Mutating a nanobody against a DUF4440 domain

The target was a DUF4440 domain-containing protein from Asteroidea.

Target sequence: MSELRQAIDKQNAEFEKHFAANDMEALKKLYTDDCRLMPHGKDTQIGSQSIPEIFGEVIKAGGTSLSLVADEVGPLGPVGTGDMVFERGHYKFSKPDGSAFAVGKHVVIWKKTSEGYKLYIDIFNDN

Starting nanobody, numbered sequentially along the chain: EVQLVESGGGVVQPGGSLRLSCVASRISLKGAKMAWYRQTPGNQRDWLATINSADRLFYADSVKGRFTVSRDNAKNTVYLQMNSLRPEDTALYYCRDLKRDYWGQGTLVTVSS

The two are predicted to dock like this:
Amino acid sequence: MSELRQAIDKQNAEFEKHFAANDMEALKKLYTDDCRLMPHGKDTQIGSQSIPEIFGEVIKAGGTSLSLVADEVGPLGPVGTGDMVFERGHYKFSKPDGSAFAVGKHVVIWKKTSEGYKLYIDIFNDN
Amino acid sequence: EVQLVESGGGVVQPGGSLRLSCVASRISLKGAKMAWYRQTPGNQRDWLATINSADRLFYADSVKGRFTVSRDNAKNTVYLQMNSLRPEDTALYYCRDLKRDYWGQGTLVTVSS
């Protein structure tokens, strides 16, 4: 498993953890301050201030658990820089009873920061 | 190879209590999303309770206030404490790992005089 893939898998595991805890401020910190969130059914949201509302609404509606799977991860730009990383993957939001709330796919552009990789562009839509 | 084993079922009078255990082998239940279900003959399994990876608890309306789910990581065990049992709680009770979709074989609870 590449170093990039391992780094992204770690961040996705943190995302899953904070979502399960309903810790929206921790989720927000996983994004860059100037991120672009492009959720299913909504216009692009600029800035991380939208994160608590977007994901909080999913929990409020019954999608209380999240599974994230990176399918492809690779560098954007010169080999070995690692400043930008793309991820193509898929997700499942689940209800407490184990049934699906929403299943879909995503593309994320990750940006390397002093605190590690953060989500910069995150587009996702239900299947 | 991976096993979830329920125990603690038995015969109890109405109004009584039982504690069910779900012990895992070959996997850790620390941080696992675990749920309890029950099934009567000829019916689908009914969801009862969930403990998620962050130890948040969720209950079906039919058992809320009477049943409590919990986890003991040291014993690799999830529990279902059942209080104020009624005849309609008679069923085969299962635990399930929701993410990995493992099921136990079930433990029978009978509530009768």

All structures and changes in binding described here were predicted by computer, and none was measured experimentally.

The first trial introduced T50I+S53Y into CDR2 of the starting nanobody, which served as the template. Predicted binding was greatly reduced. The nanobody's Thr50 had formed a hydrogen bond with the backbone of target Pro96, while its Ser53 only grazed target Ala20. Isoleucine lacks threonine's hydroxyl, and tyrosine needs far more room than serine. Either could have mattered, but the variant had no reliable bound structure in which to look for the cause.

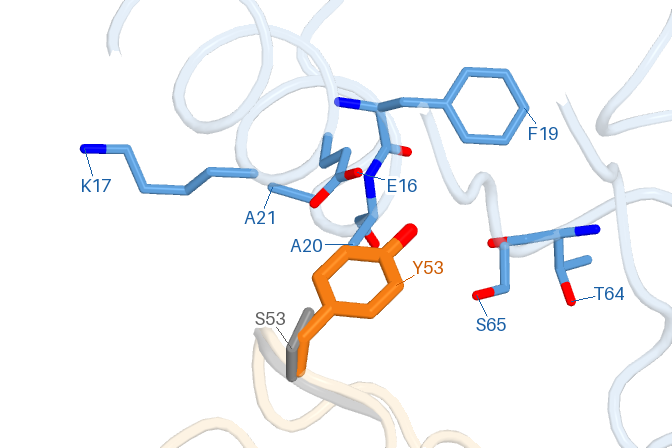
S53Y laid onto the template's pose near target Ala20 and Ala21, with the old side chain gray, the new one orange and target residues blue. Each close-up shows one of several predicted models, with close polar atoms joined by dashes; a bond that most other predictions lack is treated as absent in the text.

R56K+R96Y, tested in the second trial, sharply reduced predicted binding. In the template, Arg56 of CDR2 rested against Ala21 in a target helix, and Arg96 of CDR3 lay at the edge of contact with target Asp97. Lysine preserves arginine's charge but not its flat guanidinium group, whereas tyrosine removes a positive charge, here one near an acidic residue. The variant could not be placed with confidence, and the two effects could not be separated.

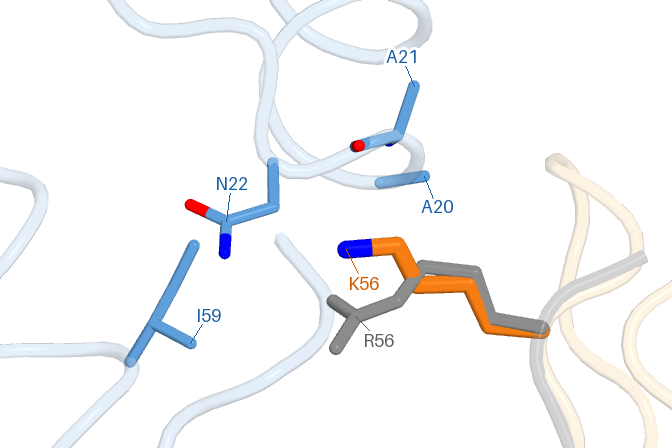
R56K superimposed on the template's pose, with target Ala20, Ala21 and Asn22.

The third trial combined T50W+A54I in CDR2, and predicted binding was again much reduced. Tryptophan put a large ring system in place of the threonine bonded to target Pro96, and isoleucine enlarged the alanine that lay against target Ala21. Crowding at either site was plausible, although no dependable complex emerged to show it.

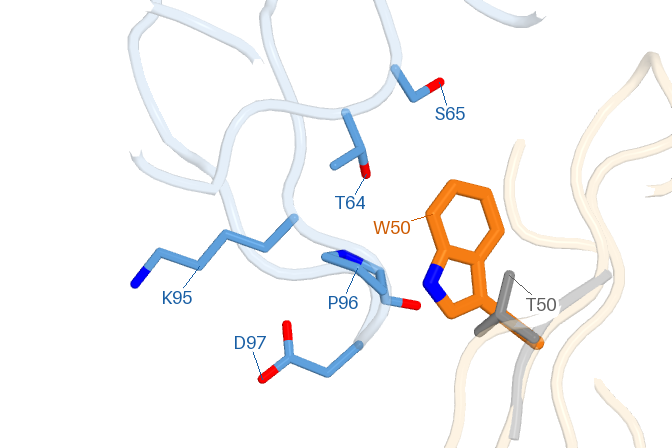
T50W laid onto the template's pose beside target Lys95, Pro96 and Asp97.

With F58V+L98R in the fourth trial, predicted binding was greatly reduced. Phe58 of CDR2 had covered target Thr64 and Pro96, and Leu98 of CDR3 had leaned on target Gly98. The pair of mutations shrank one nonpolar side chain and replaced the other with a charged one. The binding geometry became uncertain, and neither mutation could be singled out.

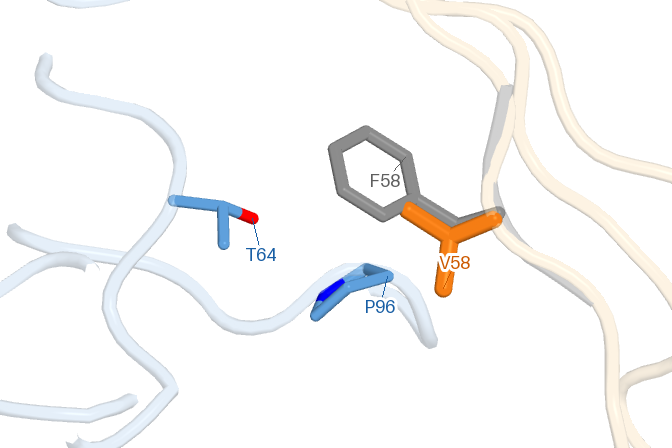
F58V from the double mutant, overlaid on the template's pose with target Thr64 and Pro96.

The fifth trial made L98A alone, which strongly reduced predicted binding and left no trustworthy pose. Glycine has no side chain, so target Gly98 exposes a stretch of loop backbone on which a neighbor can lie. The nanobody's leucine reached that surface, and the methyl group of alanine was probably too short to do so.

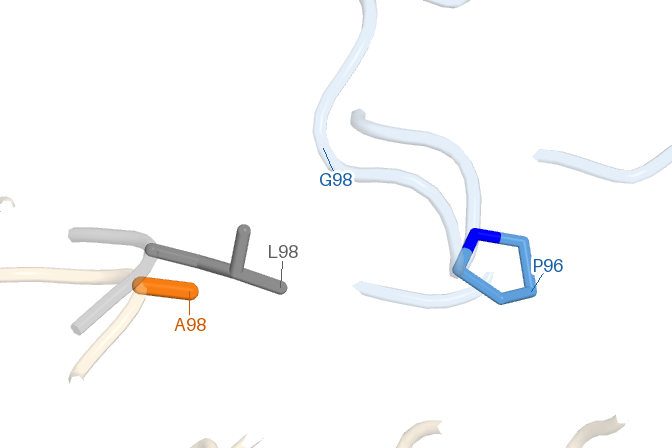
L98A with target Pro96 and Gly98.

F58V was tested by itself in the sixth trial. Predicted binding was greatly reduced, and the nanobody's position was again unresolved. This mutation was therefore damaging even without L98R. Aromatic rings pack well against proline rings, and valine presumably could not span target Pro96 and Thr64 as phenylalanine had.

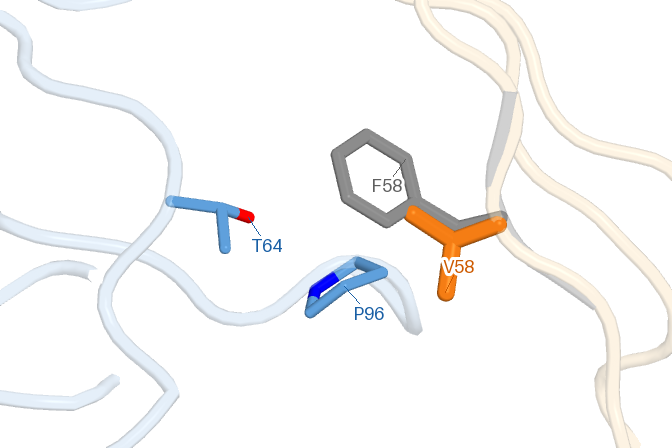
The single mutation F58V laid onto the template's pose near target Thr64 and Pro96.

In the seventh trial, F58L also reduced predicted binding by a wide margin, with no credible complex. Leucine is hydrophobic and nearer to phenylalanine in size, but it is branched rather than flat. Together with the valine result, this suggested that target Thr64 and Pro96 called for the reach or broad face of the ring, beyond hydrophobicity alone.

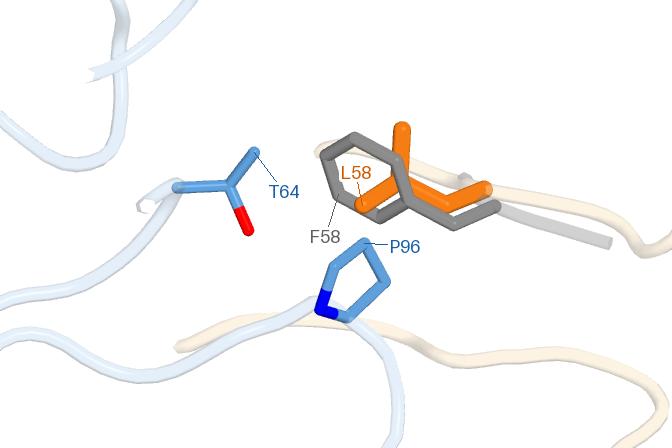
F58L beside target Thr64 and Pro96.

The eighth trial paired R56Y+F58Q in CDR2, and predicted binding was heavily reduced. Tyrosine replaced the flexible arginine beside target Ala21, and a polar amide replaced the ring over target Thr64 and Pro96. No convincing pose was obtained. Since loss of that ring had already proved costly, the result said little about tyrosine at position 56.

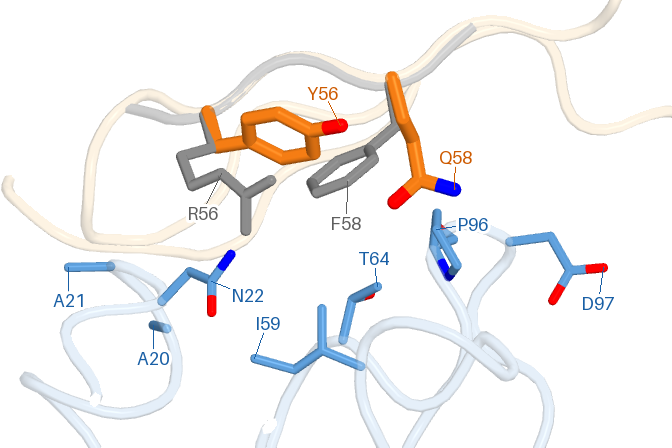
R56Y+F58Q superimposed on the template's pose, with target Ala21, Asn22, Thr64 and Pro96.

S28T+A54V, in the ninth trial, improved predicted binding. Position 28 in CDR1 made no persistent contact with the target as either serine or threonine. In CDR2, Ala54 had touched only target Ala21, whereas Val54 lay against both Ala20 and Ala21. A slightly larger nonpolar group suits a helical surface lined with methyl groups, so valine was the likelier source of the gain, though it was not tested alone. The nanobody's Lys33 meanwhile lost its packing against target Ser65. The double mutant became the template.

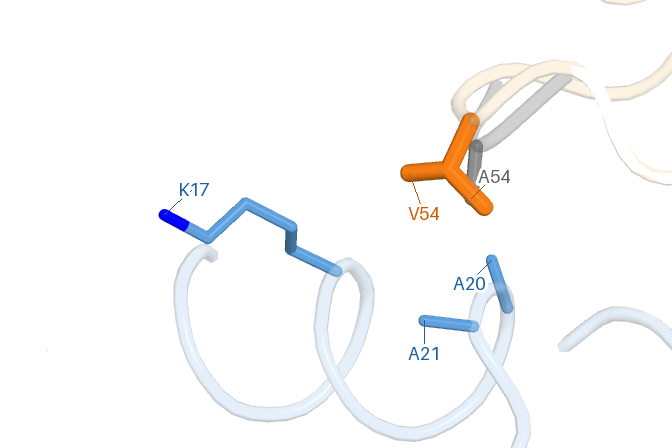
A54V with target Lys17, Ala20 and Ala21.

The tenth trial reversed a charge in CDR1 with K33E, and predicted binding was greatly improved. Lys33 had been hydrogen-bonded to target Ser65 in the starting design, but in the current template it merely brushed Ser65 and Ser94. Glu33 formed a hydrogen bond with Ser65, a strand residue whose hydroxyl is a natural partner for a carboxylate. Lys99 of CDR3 also gained a hydrogen bond to the backbone of the adjacent target Leu66. Removing a positive charge may have helped that lysine settle against the strand. K33E was carried into the template alongside S28T+A54V.

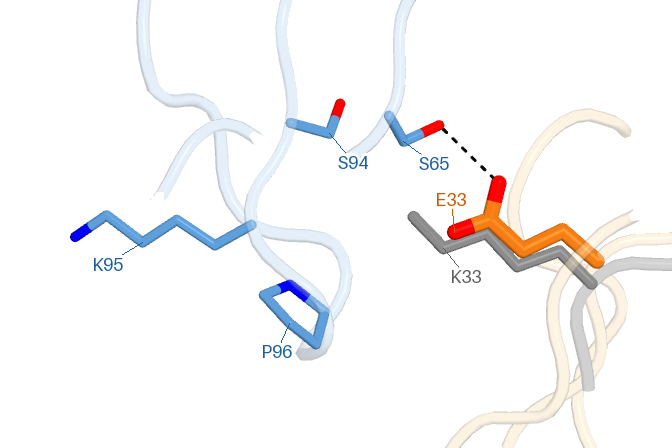
K33E among target Ser65, Ser94, Lys95 and Pro96.

Predicted binding was reduced by E33T in the eleventh trial. Thr33 kept no lasting contact with the target, and the bond from nanobody Lys99 to target Leu66 disappeared as well. Threonine can form hydrogen bonds, but it is shorter than glutamate and uncharged. It apparently could neither reach Ser65 nor support the second interaction.

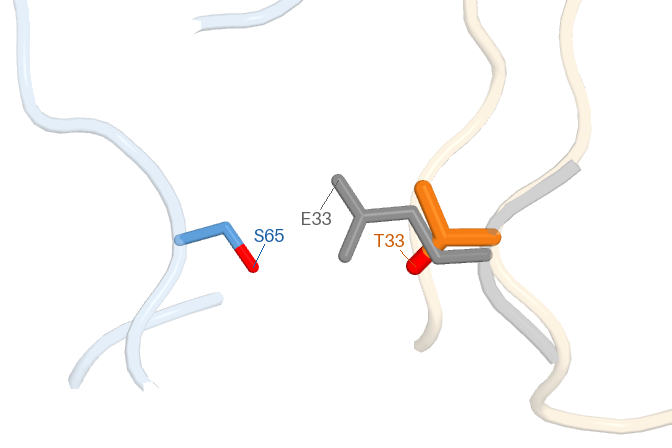
E33T and target Ser65.

The twelfth trial, T50N, reduced predicted binding. Asn50 still formed a hydrogen bond with the backbone of target Pro96, as Thr50 had, so the contacts offered no clear explanation. The longer, planar amide may have fitted the space less well than the compact threonine.

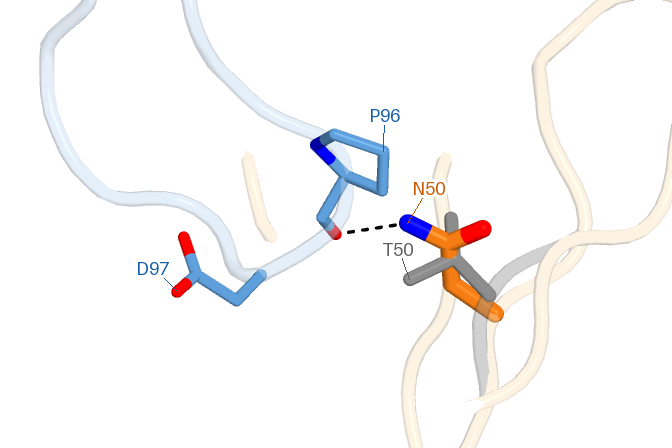
T50N next to target Pro96 and Asp97.

When E33I was made in the thirteenth trial, predicted binding was reduced. Isoleucine cannot hydrogen-bond through its side chain, and it only skimmed target Ser65. The nanobody's Thr50 gained packing against target Pro96, but its Lys99 again lost the bond to Leu66. The added packing evidently did not make up for the polar contacts along the strand.

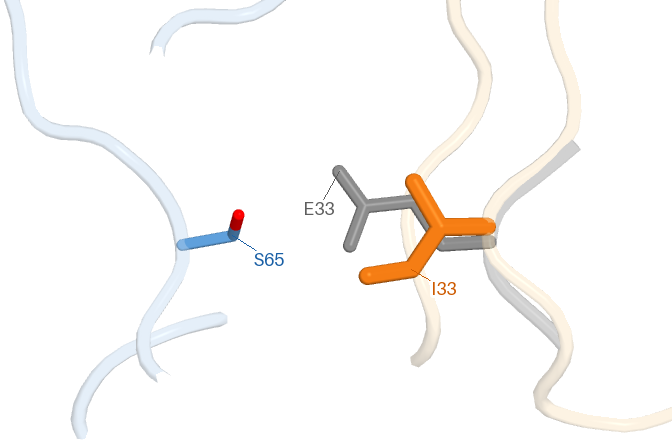
E33I and target Ser65.

L98Y, the fourteenth trial, greatly reduced predicted binding. Tyr98 lay against target Gly98 just as leucine had, and the contacts did not account for so large a loss. With both the smaller alanine and the larger tyrosine faring badly, this CDR3 position seemed to require a side chain close to leucine in size and shape.

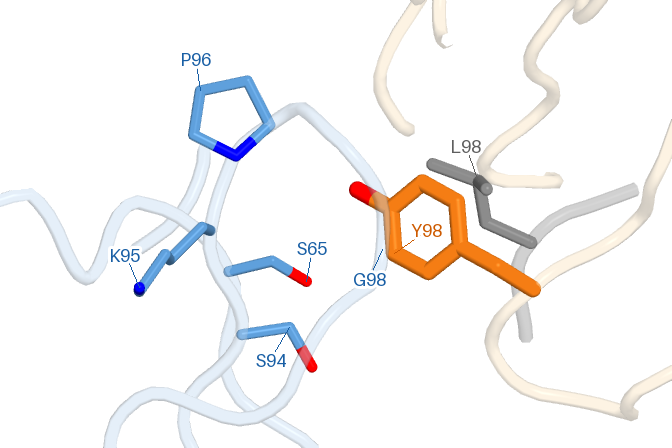
L98Y with target Ser94, Pro96 and Gly98.

The fifteenth trial placed N52L in CDR2, and predicted binding was reduced. Asn52 had been hydrogen-bonded to the backbone of target Ala20, whereas Leu52 packed against target Thr64. Elsewhere on the nanobody, Arg56 gained contact with target Asn22 and Lys99 formed a salt bridge with target Glu16, but Val54 no longer covered Ala20. The asparagine probably helped hold CDR2 against the helix, and the new contacts, even the salt bridge, did not compensate.

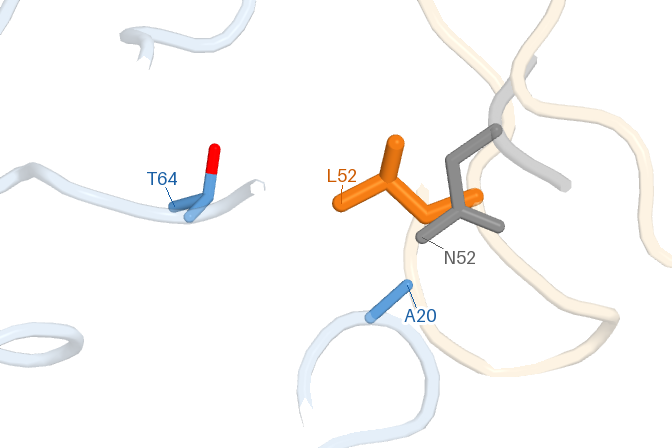
N52L with target Ala20 and Thr64.

In the sixteenth trial, E33Y+K99N left predicted binding much reduced. Tyr33 rested on target Ser65 without hydrogen-bonding to it, and the shorter Asn99 made no consistent contact where lysine had reached the backbone of target Leu66. The polar links that had appeared with K33E were thus gone, which likely explained the decline, though the share of each mutation was unknown.

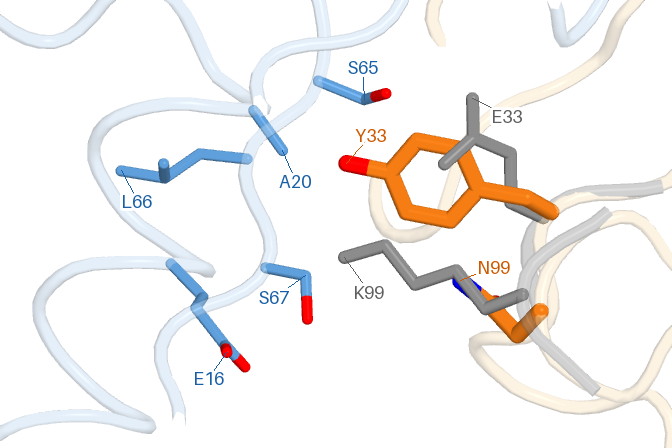
E33Y+K99N near target Ser65, Leu66 and Ser67.

T50V was examined in the seventeenth trial. Predicted binding was greatly reduced, and no reliable pose remained. Valine has almost the same shape as threonine, with a methyl group in place of the hydroxyl, so the result pointed to the hydrogen bond with target Pro96. This agreed with the milder loss for asparagine, which kept the bond, and with the severe losses for the double mutants carrying isoleucine or tryptophan here.

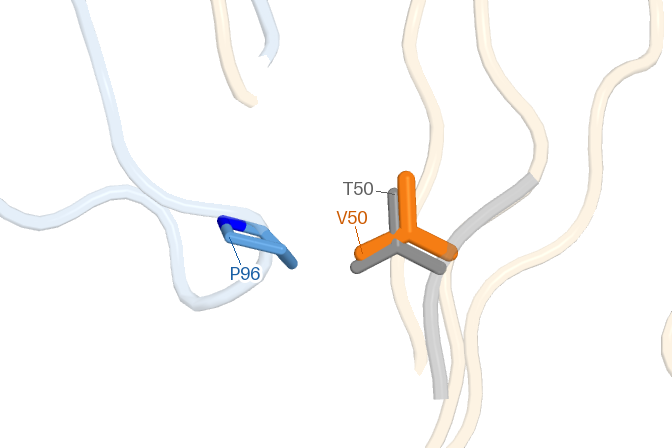
T50V beside target Pro96.

The best design overall was the template from the tenth trial, S28T+K33E+A54V. Its predicted binding was greatly improved over the start, and its interface was modelled with confidence.

Final nanobody sequence: EVQLVESGGGVVQPGGSLRLSCVASRITLKGAEMAWYRQTPGNQRDWLATINSVDRLFYADSVKGRFTVSRDNAKNTVYLQMNSLRPEDTALYYCRDLKRDYWGQGTLVTVSS

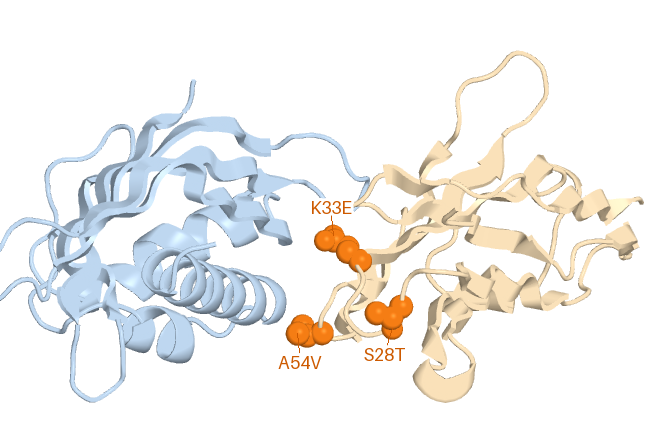
The whole final complex, with the target pale blue, the nanobody pale orange and the side chains that differ from the start as orange spheres.

The predictions favored a binder that engaged a loop, a strand and a helix of the target together. At the Pro96 to Gly98 loop, they favored nanobody Thr50 for its hydrogen bond to the backbone, Phe58 for its ring across Pro96 and nearby Thr64, and Leu98 for its fit against Gly98. Framework residues Tyr37 and Trp47 bonded to the backbone of target Asp97 and Pro96, respectively, but were never varied. Along the strand, the preferred arrangement was a carboxylate at nanobody position 33 for target Ser65, with Lys99 reaching the backbone of Leu66. At the helix, it was the amide of nanobody Asn52 bonded to target Ala20, probably aided by a small nonpolar valine at position 54. Arg56 also lay against target Ala21, although it was never mutated alone.

The predictions disfavored nonpolar side chains at nanobody positions 50 and 52, aliphatic replacements for the ring at 58, much smaller or larger residues at 98, and lysine or the uncharged residues tried at 33. Keeping a contact did not ensure that predicted binding was preserved, because the size and shape of the side chain making it appeared to matter too.